The target is the protein component of ribonuclease P, the enzyme that trims the 5′ ends of precursor tRNAs. Its binding site is a hydrophobic patch formed by a helix and neighbouring strands, bordered by lysines and arginines.

Target sequence: MSTQKQQNTPNFKFPTKEKLKSRKLIGELFADGKSVSSYPVKLIYLPCSLQNTPLKVGVSVPKRNFKSAVDRNRIKRLLREGYRLNKHVIFNNIDKDFALLFLYLGKKMPDYAEIEKSVAEVLAKFYKKVNNEERI

The binder is a 118-residue nanobody with this starting sequence: EVQLVESGGGLVQPGRSLTLSCAASGFISDTHAMGWYRQAPGKQRELVAAILADLTYYADSVKGRFTISRDNAKNSIYLQMNSLRPEDTALYYCARIDYTEPRTIDVWGQGTQVTVSS

Here is the predicted structure of the unmutated complex.
Amino acid sequence: MSTQKQQNTPNFKFPTKEKLKSRKLIGELFADGKSVSSYPVKLIYLPCSLQNTPLKVGVSVPKRNFKSAVDRNRIKRLLREGYRLNKHVIFNNIDKDFALLFLYLGKKMPDYAEIEKSVAEVLAKFYKKVNNEERI
Amino acid sequence: EVQLVESGGGLVQPGRSLTLSCAASGFISDTHAMGWYRQAPGKQRELVAAILADLTYYADSVKGRFTISRDNAKNSIYLQMNSLRPEDTALYYCARIDYTEPRTIDVWGQGTQVTVSS
């Protein structure tokens, strides 16, 4: 496909180098992060400098509506899968590196279709925000 | 409207412990990021601990010595400070961190003084 520039097999992996684990980055995310939302998902984001990846990504589920760790871990897995399958939209198309945190705001157990839609929507909103020169 | 009131500060000797409390008069929940900041004389305010849902953060200077916790029933957050050092001397603030766009004013308490001196 001589006219198709650089569109290779989409990357659907979520390797360790993309996982948000740095205490410093998490602290900066808490202190200076911004957000976009598509209910029931909120995405908190922070521009930063990373070495080997444009993104470091974490997930979080509040205990208020989900007392069971099993239920919270299931929602976390759904969030991670939604990211993995939609990351290609932004991964190679952003100018800066970012820390991202997906937060689940819903009160009921979601299904995958609901989570994937919301993750895709917040990633699209994030992408528009960080590539928009007129975001005042 | 949320108001935050810190308490529990004081003068202590190095190696001792204090517990700071932050009572909120308005709505706070697991979906709000809450933090403890501190400001020493002549320095900028720094985040020392934060909590959002099941995620916690500690600055390197306090990790292993300080513990943040939240009690939703009492609408409060706490900072347990163990093994206090003179460099922990600062005015400590509780804050609710607002991530709205454009980011509006975070909600801050008035602060409680911690002084660690022999």

Numbering runs sequentially along each chain, with no antibody scheme. Every structure and outcome here is computed, with changes in binding judged by scoring predicted interfaces rather than by experiment.

Initially, the binder's CDR2 and CDR3 loops gather around target Phe30, while CDR1 meets the target loop from Pro62 to Arg64. Each candidate makes substitutions in the baseline, the best binder so far.

## Candidate 1: position 30

With leucine in place of Asp30, leucine in place of Glu101 and serine in place of Arg103, the candidate scores far below the baseline. In the baseline, Asp30 hydrogen-bonds to the backbone of target Lys63 and Arg64, Glu101 forms a salt bridge with target Lys129, and Arg103 bonds to the backbone of target Ala31 and Gly33. Leucine side chains cannot supply such polar contacts, but the candidate is not placed reliably enough to show which loss matters.

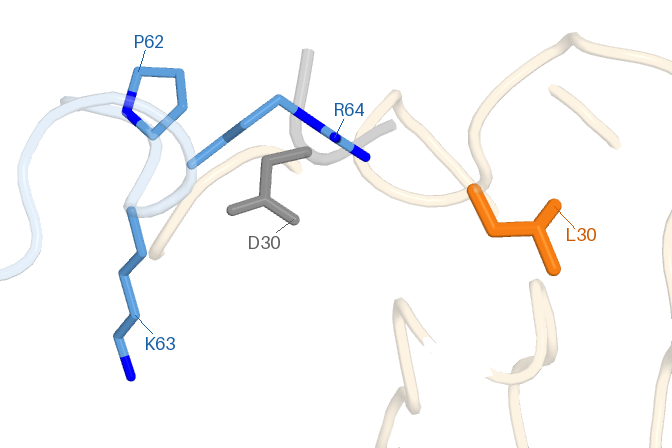
Leucine (orange) in place of Asp30 (gray), laid onto the baseline pose beside target Pro62, Lys63 and Arg64 (blue). Here and below, any dashes link polar atoms that lie close in one sampled model; the text counts only contacts that most of the models share.

## Candidate 2: positions 52, 57 and 99

Asparagine in place of Leu52, arginine in place of Tyr57 and phenylalanine in place of Tyr99 are together predicted to be very damaging. All three original residues lie against target Phe30, and Tyr99 also hydrogen-bonds to its backbone. The new arrangement is uncertain, though adding polar groups around this ring while removing the Tyr99 hydroxyl plausibly disrupts the centre of the interface.

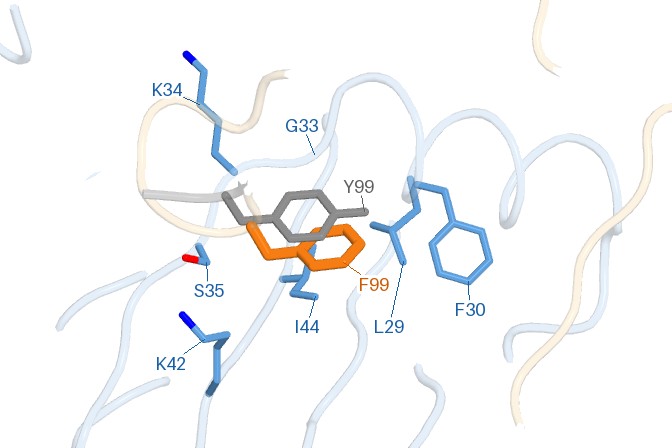
Phenylalanine in place of Tyr99, overlaid on the baseline pose near target Phe30, Gly33 and Ile44.

## Candidate 3: position 30 alone

With glutamine in place of Asp30, the modelled interface deteriorates sharply. Aspartate rests against target Pro62 and Arg64 and bonds to that loop's backbone; glutamine's contacts cannot be assigned. Since glutamine can also form hydrogen bonds, the result suggests that this basic loop prefers aspartate's charge, its shorter reach or both.

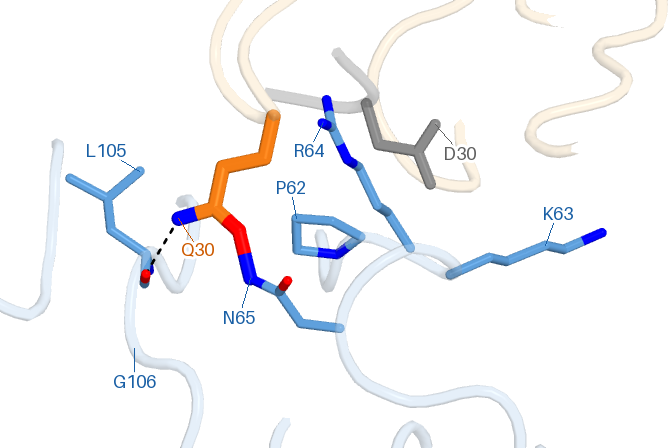
Glutamine in place of Asp30, with target Pro62, Lys63, Arg64 and Asn65.

## Candidate 4: positions 99 and 101

This candidate carries lysine in place of Tyr99 and methionine in place of Glu101, and comes out far behind in the prediction. It gives up a ring that fits against target Phe30, Gly33 and Ile44, plus the acid paired with target Lys129. No dependable complex emerges, but lysine seems poorly suited to a hydrophobic patch with basic neighbours.

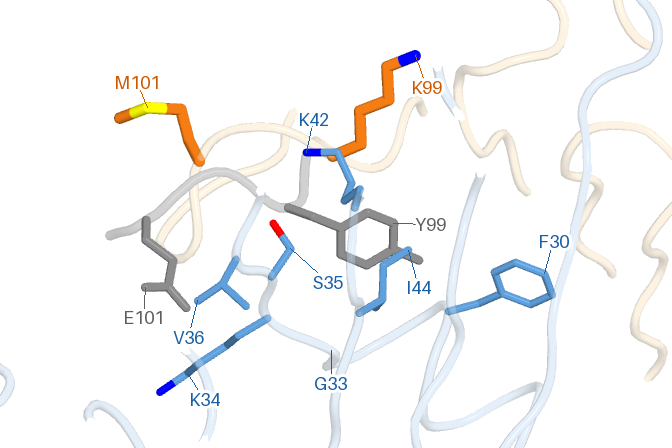
Lysine in place of Tyr99 and methionine in place of Glu101, laid onto the baseline pose near target Phe30, Ser35 and Lys42.

## Candidate 5: positions 53 and 99

Histidine in place of Ala53 and serine in place of Tyr99 make a design that is greatly inferior by the score. Ala53 sits against target Pro62, where histidine may be too bulky, and serine cannot cover the surface that tyrosine does. Without a trustworthy placement, either explanation remains possible.

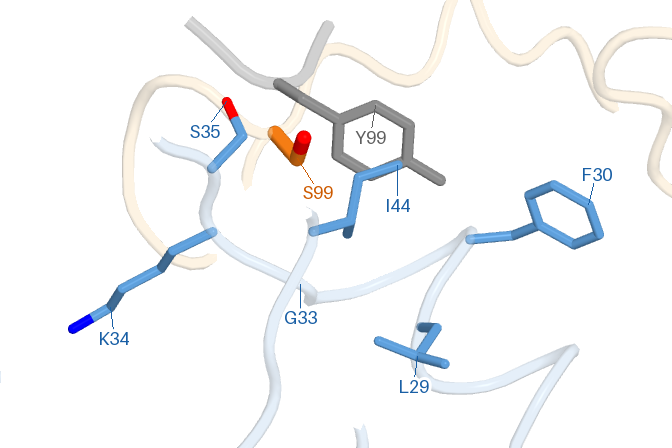
Serine in place of Tyr99, with target Phe30, Gly33 and Ile44.

## Candidate 6: positions 30, 31 and 53

Combining lysine in place of Asp30, tyrosine in place of Thr31 and serine in place of Ala53 scores far below the baseline. All three original residues touch target Pro62, and Thr31 also meets target Leu105. The new contacts are unresolved. Losing Asp30 is already costly in candidate 3, and a positive charge near target Arg64 may add repulsion.

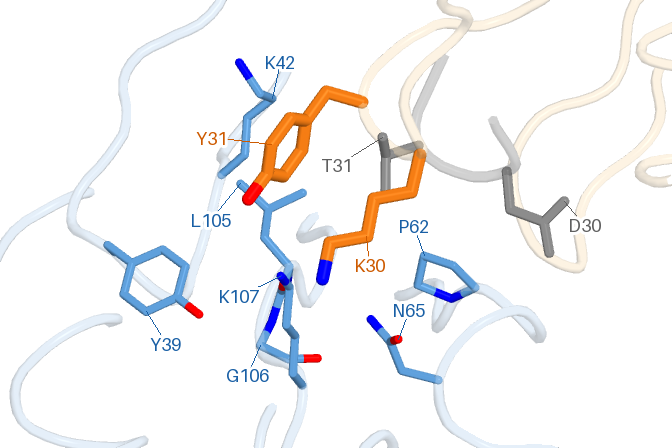
Lysine in place of Asp30 and tyrosine in place of Thr31, superimposed on the baseline pose near target Lys42, Pro62 and Leu105.

## Candidate 7: positions 55, 101 and 103

Serine in place of Leu55, glutamine in place of Glu101 and tyrosine in place of Arg103 leave the candidate far behind in the prediction. The binder finds no convincing orientation. Possible causes include losing Leu55's hydrophobic contact with target Leu101, the charge pairing with target Lys129, or Arg103's bonds to the target backbone.

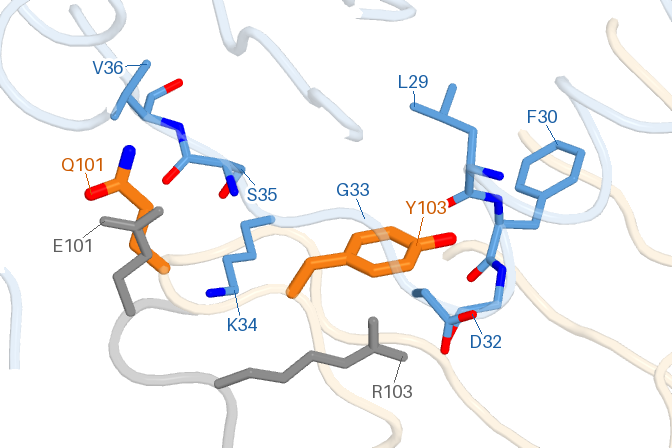
Tyrosine in place of Arg103 and glutamine in place of Glu101, laid onto the baseline pose along target Leu29 to Val36.

## Candidate 8: positions 30, 52 and 54

With serine in place of Asp30, phenylalanine in place of Leu52 and glutamate in place of Asp54, the modelled interface deteriorates severely. Binder Asp54 originally hydrogen-bonds to target Ser60 and pairs with target Lys76. Glutamate may overreach those partners, and phenylalanine may crowd target Phe30. However, the new geometry is unreliable, and losing Asp30 could be enough by itself.

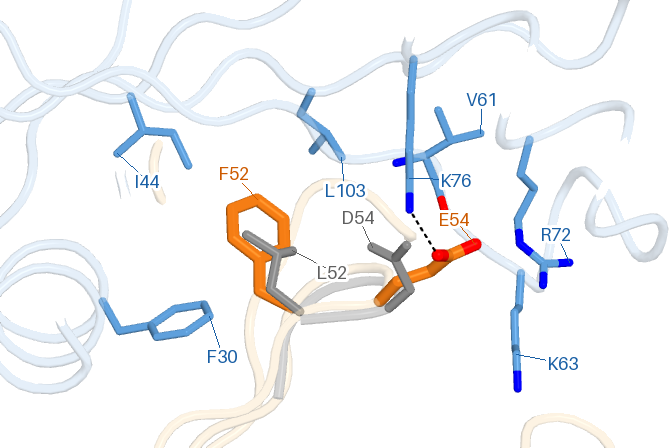
Glutamate in place of Asp54 and phenylalanine in place of Leu52, with target Phe30, Arg72 and Lys76.

## Candidate 9: position 101

Aspartate in place of Glu101 is inferior by the score, so the starting design remains the baseline. Glutamate lies along target Ser35 and reaches target Lys129. Aspartate keeps the charge but is one carbon shorter, which suggests that reach matters, although its contacts are too uncertain to confirm this.

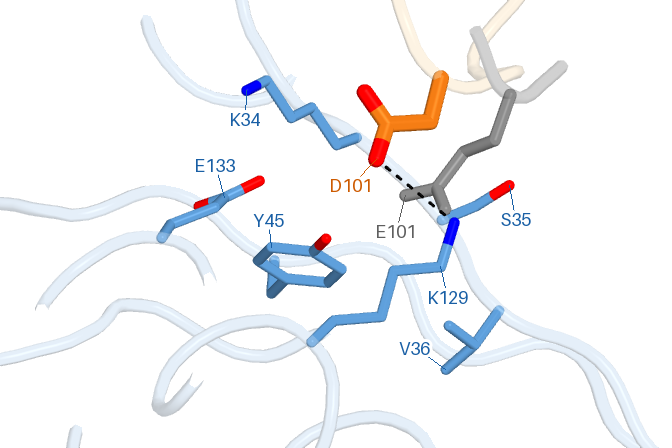
Aspartate in place of Glu101, with target Ser35, Lys129 and Glu133.

## Candidate 10: positions 100, 103 and 106

With serine in place of Thr100, glycine in place of Arg103 and threonine in place of Asp106, the candidate scores far above the baseline, and all three are carried forward. Local contacts do not explain this: Ser100 only grazes target Ser35, Gly103 gives up arginine's hydrogen bonds, and position 106 has no lasting contact before or after.

Elsewhere, Tyr99's backbone gains a bond to target Lys42, Asp54 meets target Lys63, and Thr31 shifts from target Pro62 to Leu103, while some packing on the target helix is lost. A more flexible CDR3 may let the binder settle differently, but no single substitution can be credited.

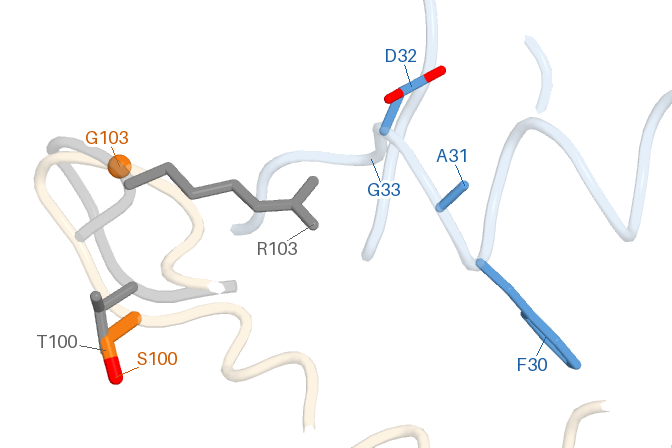
Glycine in place of Arg103 and serine in place of Thr100, with target Phe30 to Gly33.

## Candidate 11: position 31

Aspartate in place of Thr31 is predicted to be advantageous and joins the baseline. Threonine touches target Leu103 and Leu105; aspartate keeps the Leu105 contact and forms a salt bridge with target Lys42. Next door, binder Asp30 trades its bond to the backbone of target Arg64 for a salt bridge with that residue. Better charge matching along the basic rim probably explains the gain.

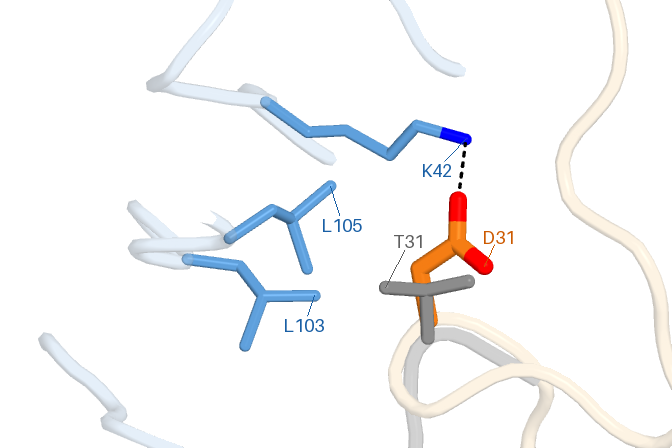
Aspartate in place of Thr31, with target Lys42, Leu103 and Leu105.

## Candidate 12: positions 31, 53 and 97

A design with glutamine in place of Asp31, threonine in place of Ala53 and tryptophan in place of Ile97 comes out far behind in the prediction. Thr53 adds a hydrogen bond to target Ser60, and Trp97 adds one to the backbone of target Ala31. Gln31 still touches target Lys42 but loses the salt bridge, and CDR1 loses contacts with target Arg64. These losses, or the added bulk, may outweigh the new bonds.

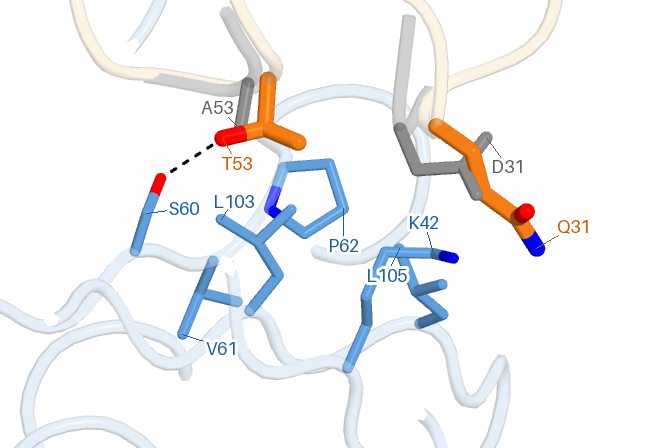
Threonine in place of Ala53 and glutamine in place of Asp31, with target Lys42, Ser60 and Pro62.

## Candidate 13: positions 52, 53 and 97

Isoleucine in place of Leu52, glycine in place of Ala53 and phenylalanine in place of Ile97 together score below the baseline. Ile52 retains target Phe30 and adds contacts with target Leu103 and Ser60, while position 97 remains marginal. Gly53 lacks the methyl that rests on target Pro62, and Glu101 loses its salt bridge to target Lys129. Either loss could contribute.

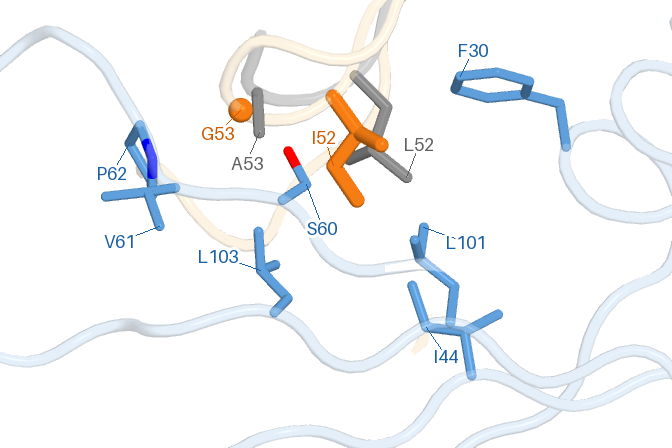
Isoleucine in place of Leu52 and glycine in place of Ala53, with target Phe30, Pro62 and Leu103.

## Candidate 14: positions 32 and 102

With serine in place of His32 and tyrosine in place of Pro102, the modelled interface improves, and both enter the baseline. Position 32 makes no persistent contact either way, and position 102 merely exchanges a glancing touch on target Lys129 for one on Lys34. The benefit may be indirect: binder Ser100 gains a backbone-to-backbone bond with target Ser35, Asp54 pairs with target Arg72, and Phe27 meets target Arg64. Removing proline could help CDR3 align with the target strand, though the two substitutions are not separated here.

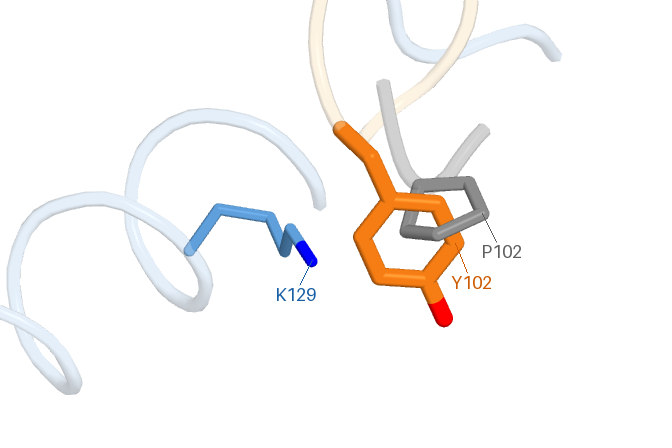
Tyrosine in place of Pro102, with target Lys129.

## Candidate 15: position 58

Histidine in place of Tyr58 scores level with the baseline and is not adopted. Either ring only brushes target Arg23, consistent with a peripheral position that contributes little.

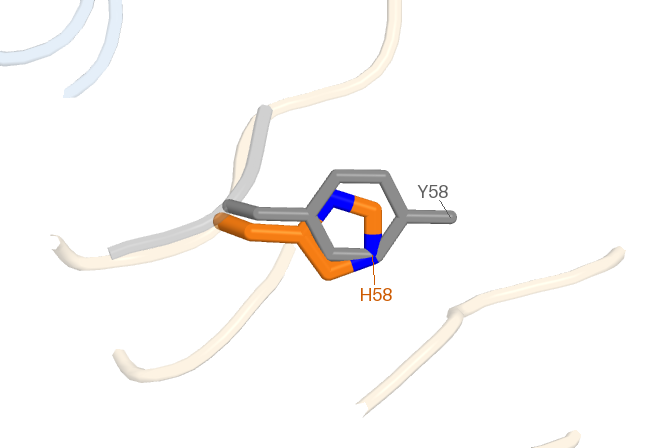
Histidine in place of Tyr58, with no target residue near enough to draw.

## Candidate 16: position 55

Isoleucine in place of Leu55 is predicted to be tolerated, with no clear gain, so leucine stays. Both isomers cover target Phe30 and Leu101, and isoleucine also touches target Ser60. Binder Asp54 loses its bonds to target Ser60 and Arg72, suggesting that these are either dispensable or offset by the new packing.

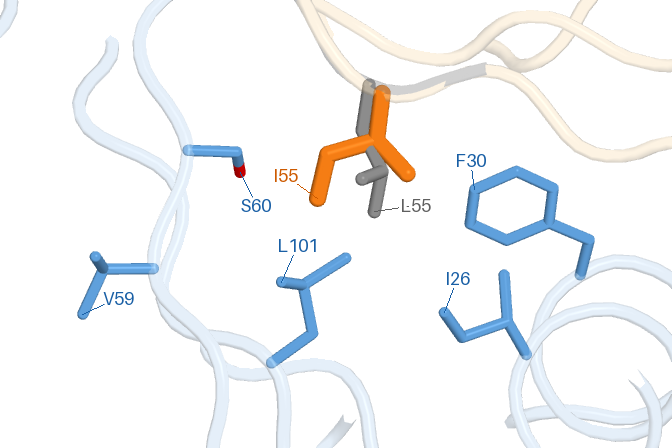
Isoleucine in place of Leu55, with target Phe30, Ser60 and Leu101.

## Candidate 17: position 100

Asparagine in place of Ser100 leaves the modelled interface essentially unchanged, and serine is retained. Both residues bond to target Ser35 backbone to backbone, which probably explains why the side chain makes little difference.

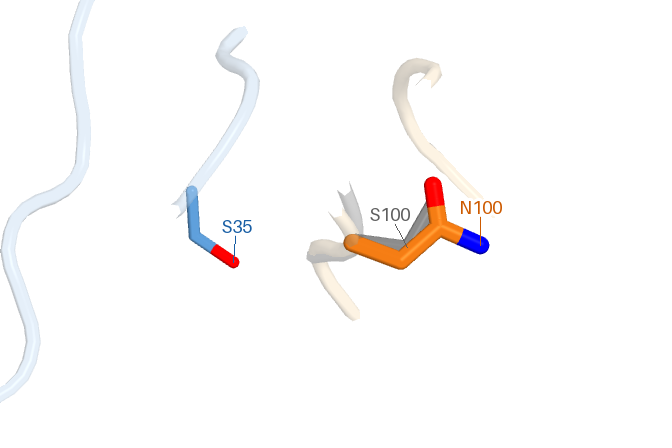
Asparagine in place of Ser100, with target Ser35.

## Candidate 18: positions 31 and 102

Threonine in place of Asp31 and proline in place of Tyr102, both starting residues, yield a candidate that is far inferior by the score. Thr31 returns to target Leu103 and Leu105 without the Lys42 salt bridge. Ser100's backbone bond to target Ser35 and Asp54's pairing with target Arg72 also disappear. This agrees with candidate 11 and hints that proline hinders strand pairing, although its share of the decline is unknown.

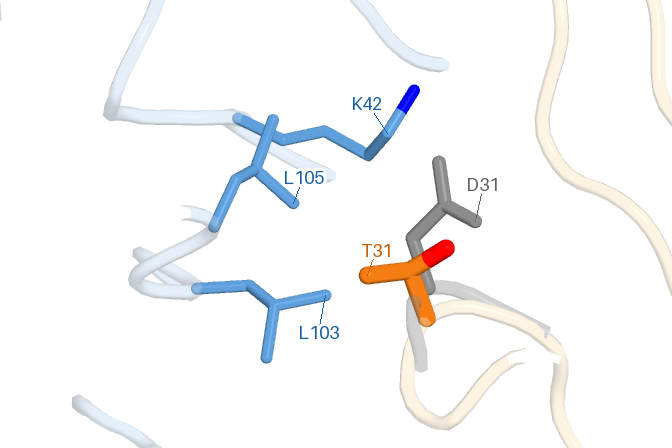
Threonine in place of Asp31, with target Lys42, Leu103 and Leu105.

## The resulting design

Candidate 14 is the best overall and scores far above the start, with a confidently predicted interface. It carries the substituted residues Asp31, Ser32, Ser100, Tyr102, Gly103 and Thr106.

Final sequence: EVQLVESGGGLVQPGRSLTLSCAASGFISDDSAMGWYRQAPGKQRELVAAILADLTYYADSVKGRFTISRDNAKNSIYLQMNSLRPEDTALYYCARIDYSEYGTITVWGQGTQVTVSS

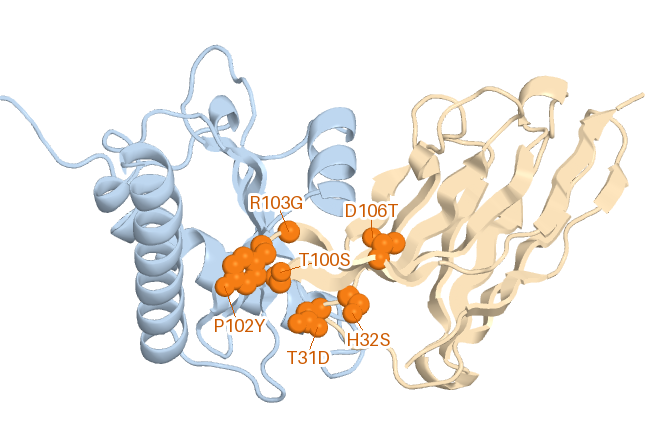
The final complex, with the target pale blue, the binder pale orange and side chains that differ from the start as orange spheres.

## What this target wants

The predictions favor hydrophobic cover for target Phe30, supplied by binder Ala50, Leu52, Leu55, Tyr57 and Tyr99. Isoleucine serves about equally at position 55. Every candidate replacing Tyr99, or the small Ala53 beside target Pro62, falls behind, though always with other substitutions present.

Around that centre, they favor acids facing the basic rim: binder Asp30 with target Arg64, Asp31 with Lys42, Asp54 with Arg72 and Lys76, and Glu101 with Lys129. Single substitutions support aspartate over glutamine at 30, aspartate over threonine at 31, and glutamate over aspartate at 101, so length appears to matter alongside charge.

In CDR3, they favor a backbone that pairs with target Ser35. The best-scoring loop has serine or asparagine at 100, tyrosine at 102, glycine at 103 and threonine at 106, with the gains seen only in combinations. The predictions argue against neutralizing the rim-facing acids, putting small polar or charged side chains against target Phe30, and trading established contacts for extra hydrogen bonds.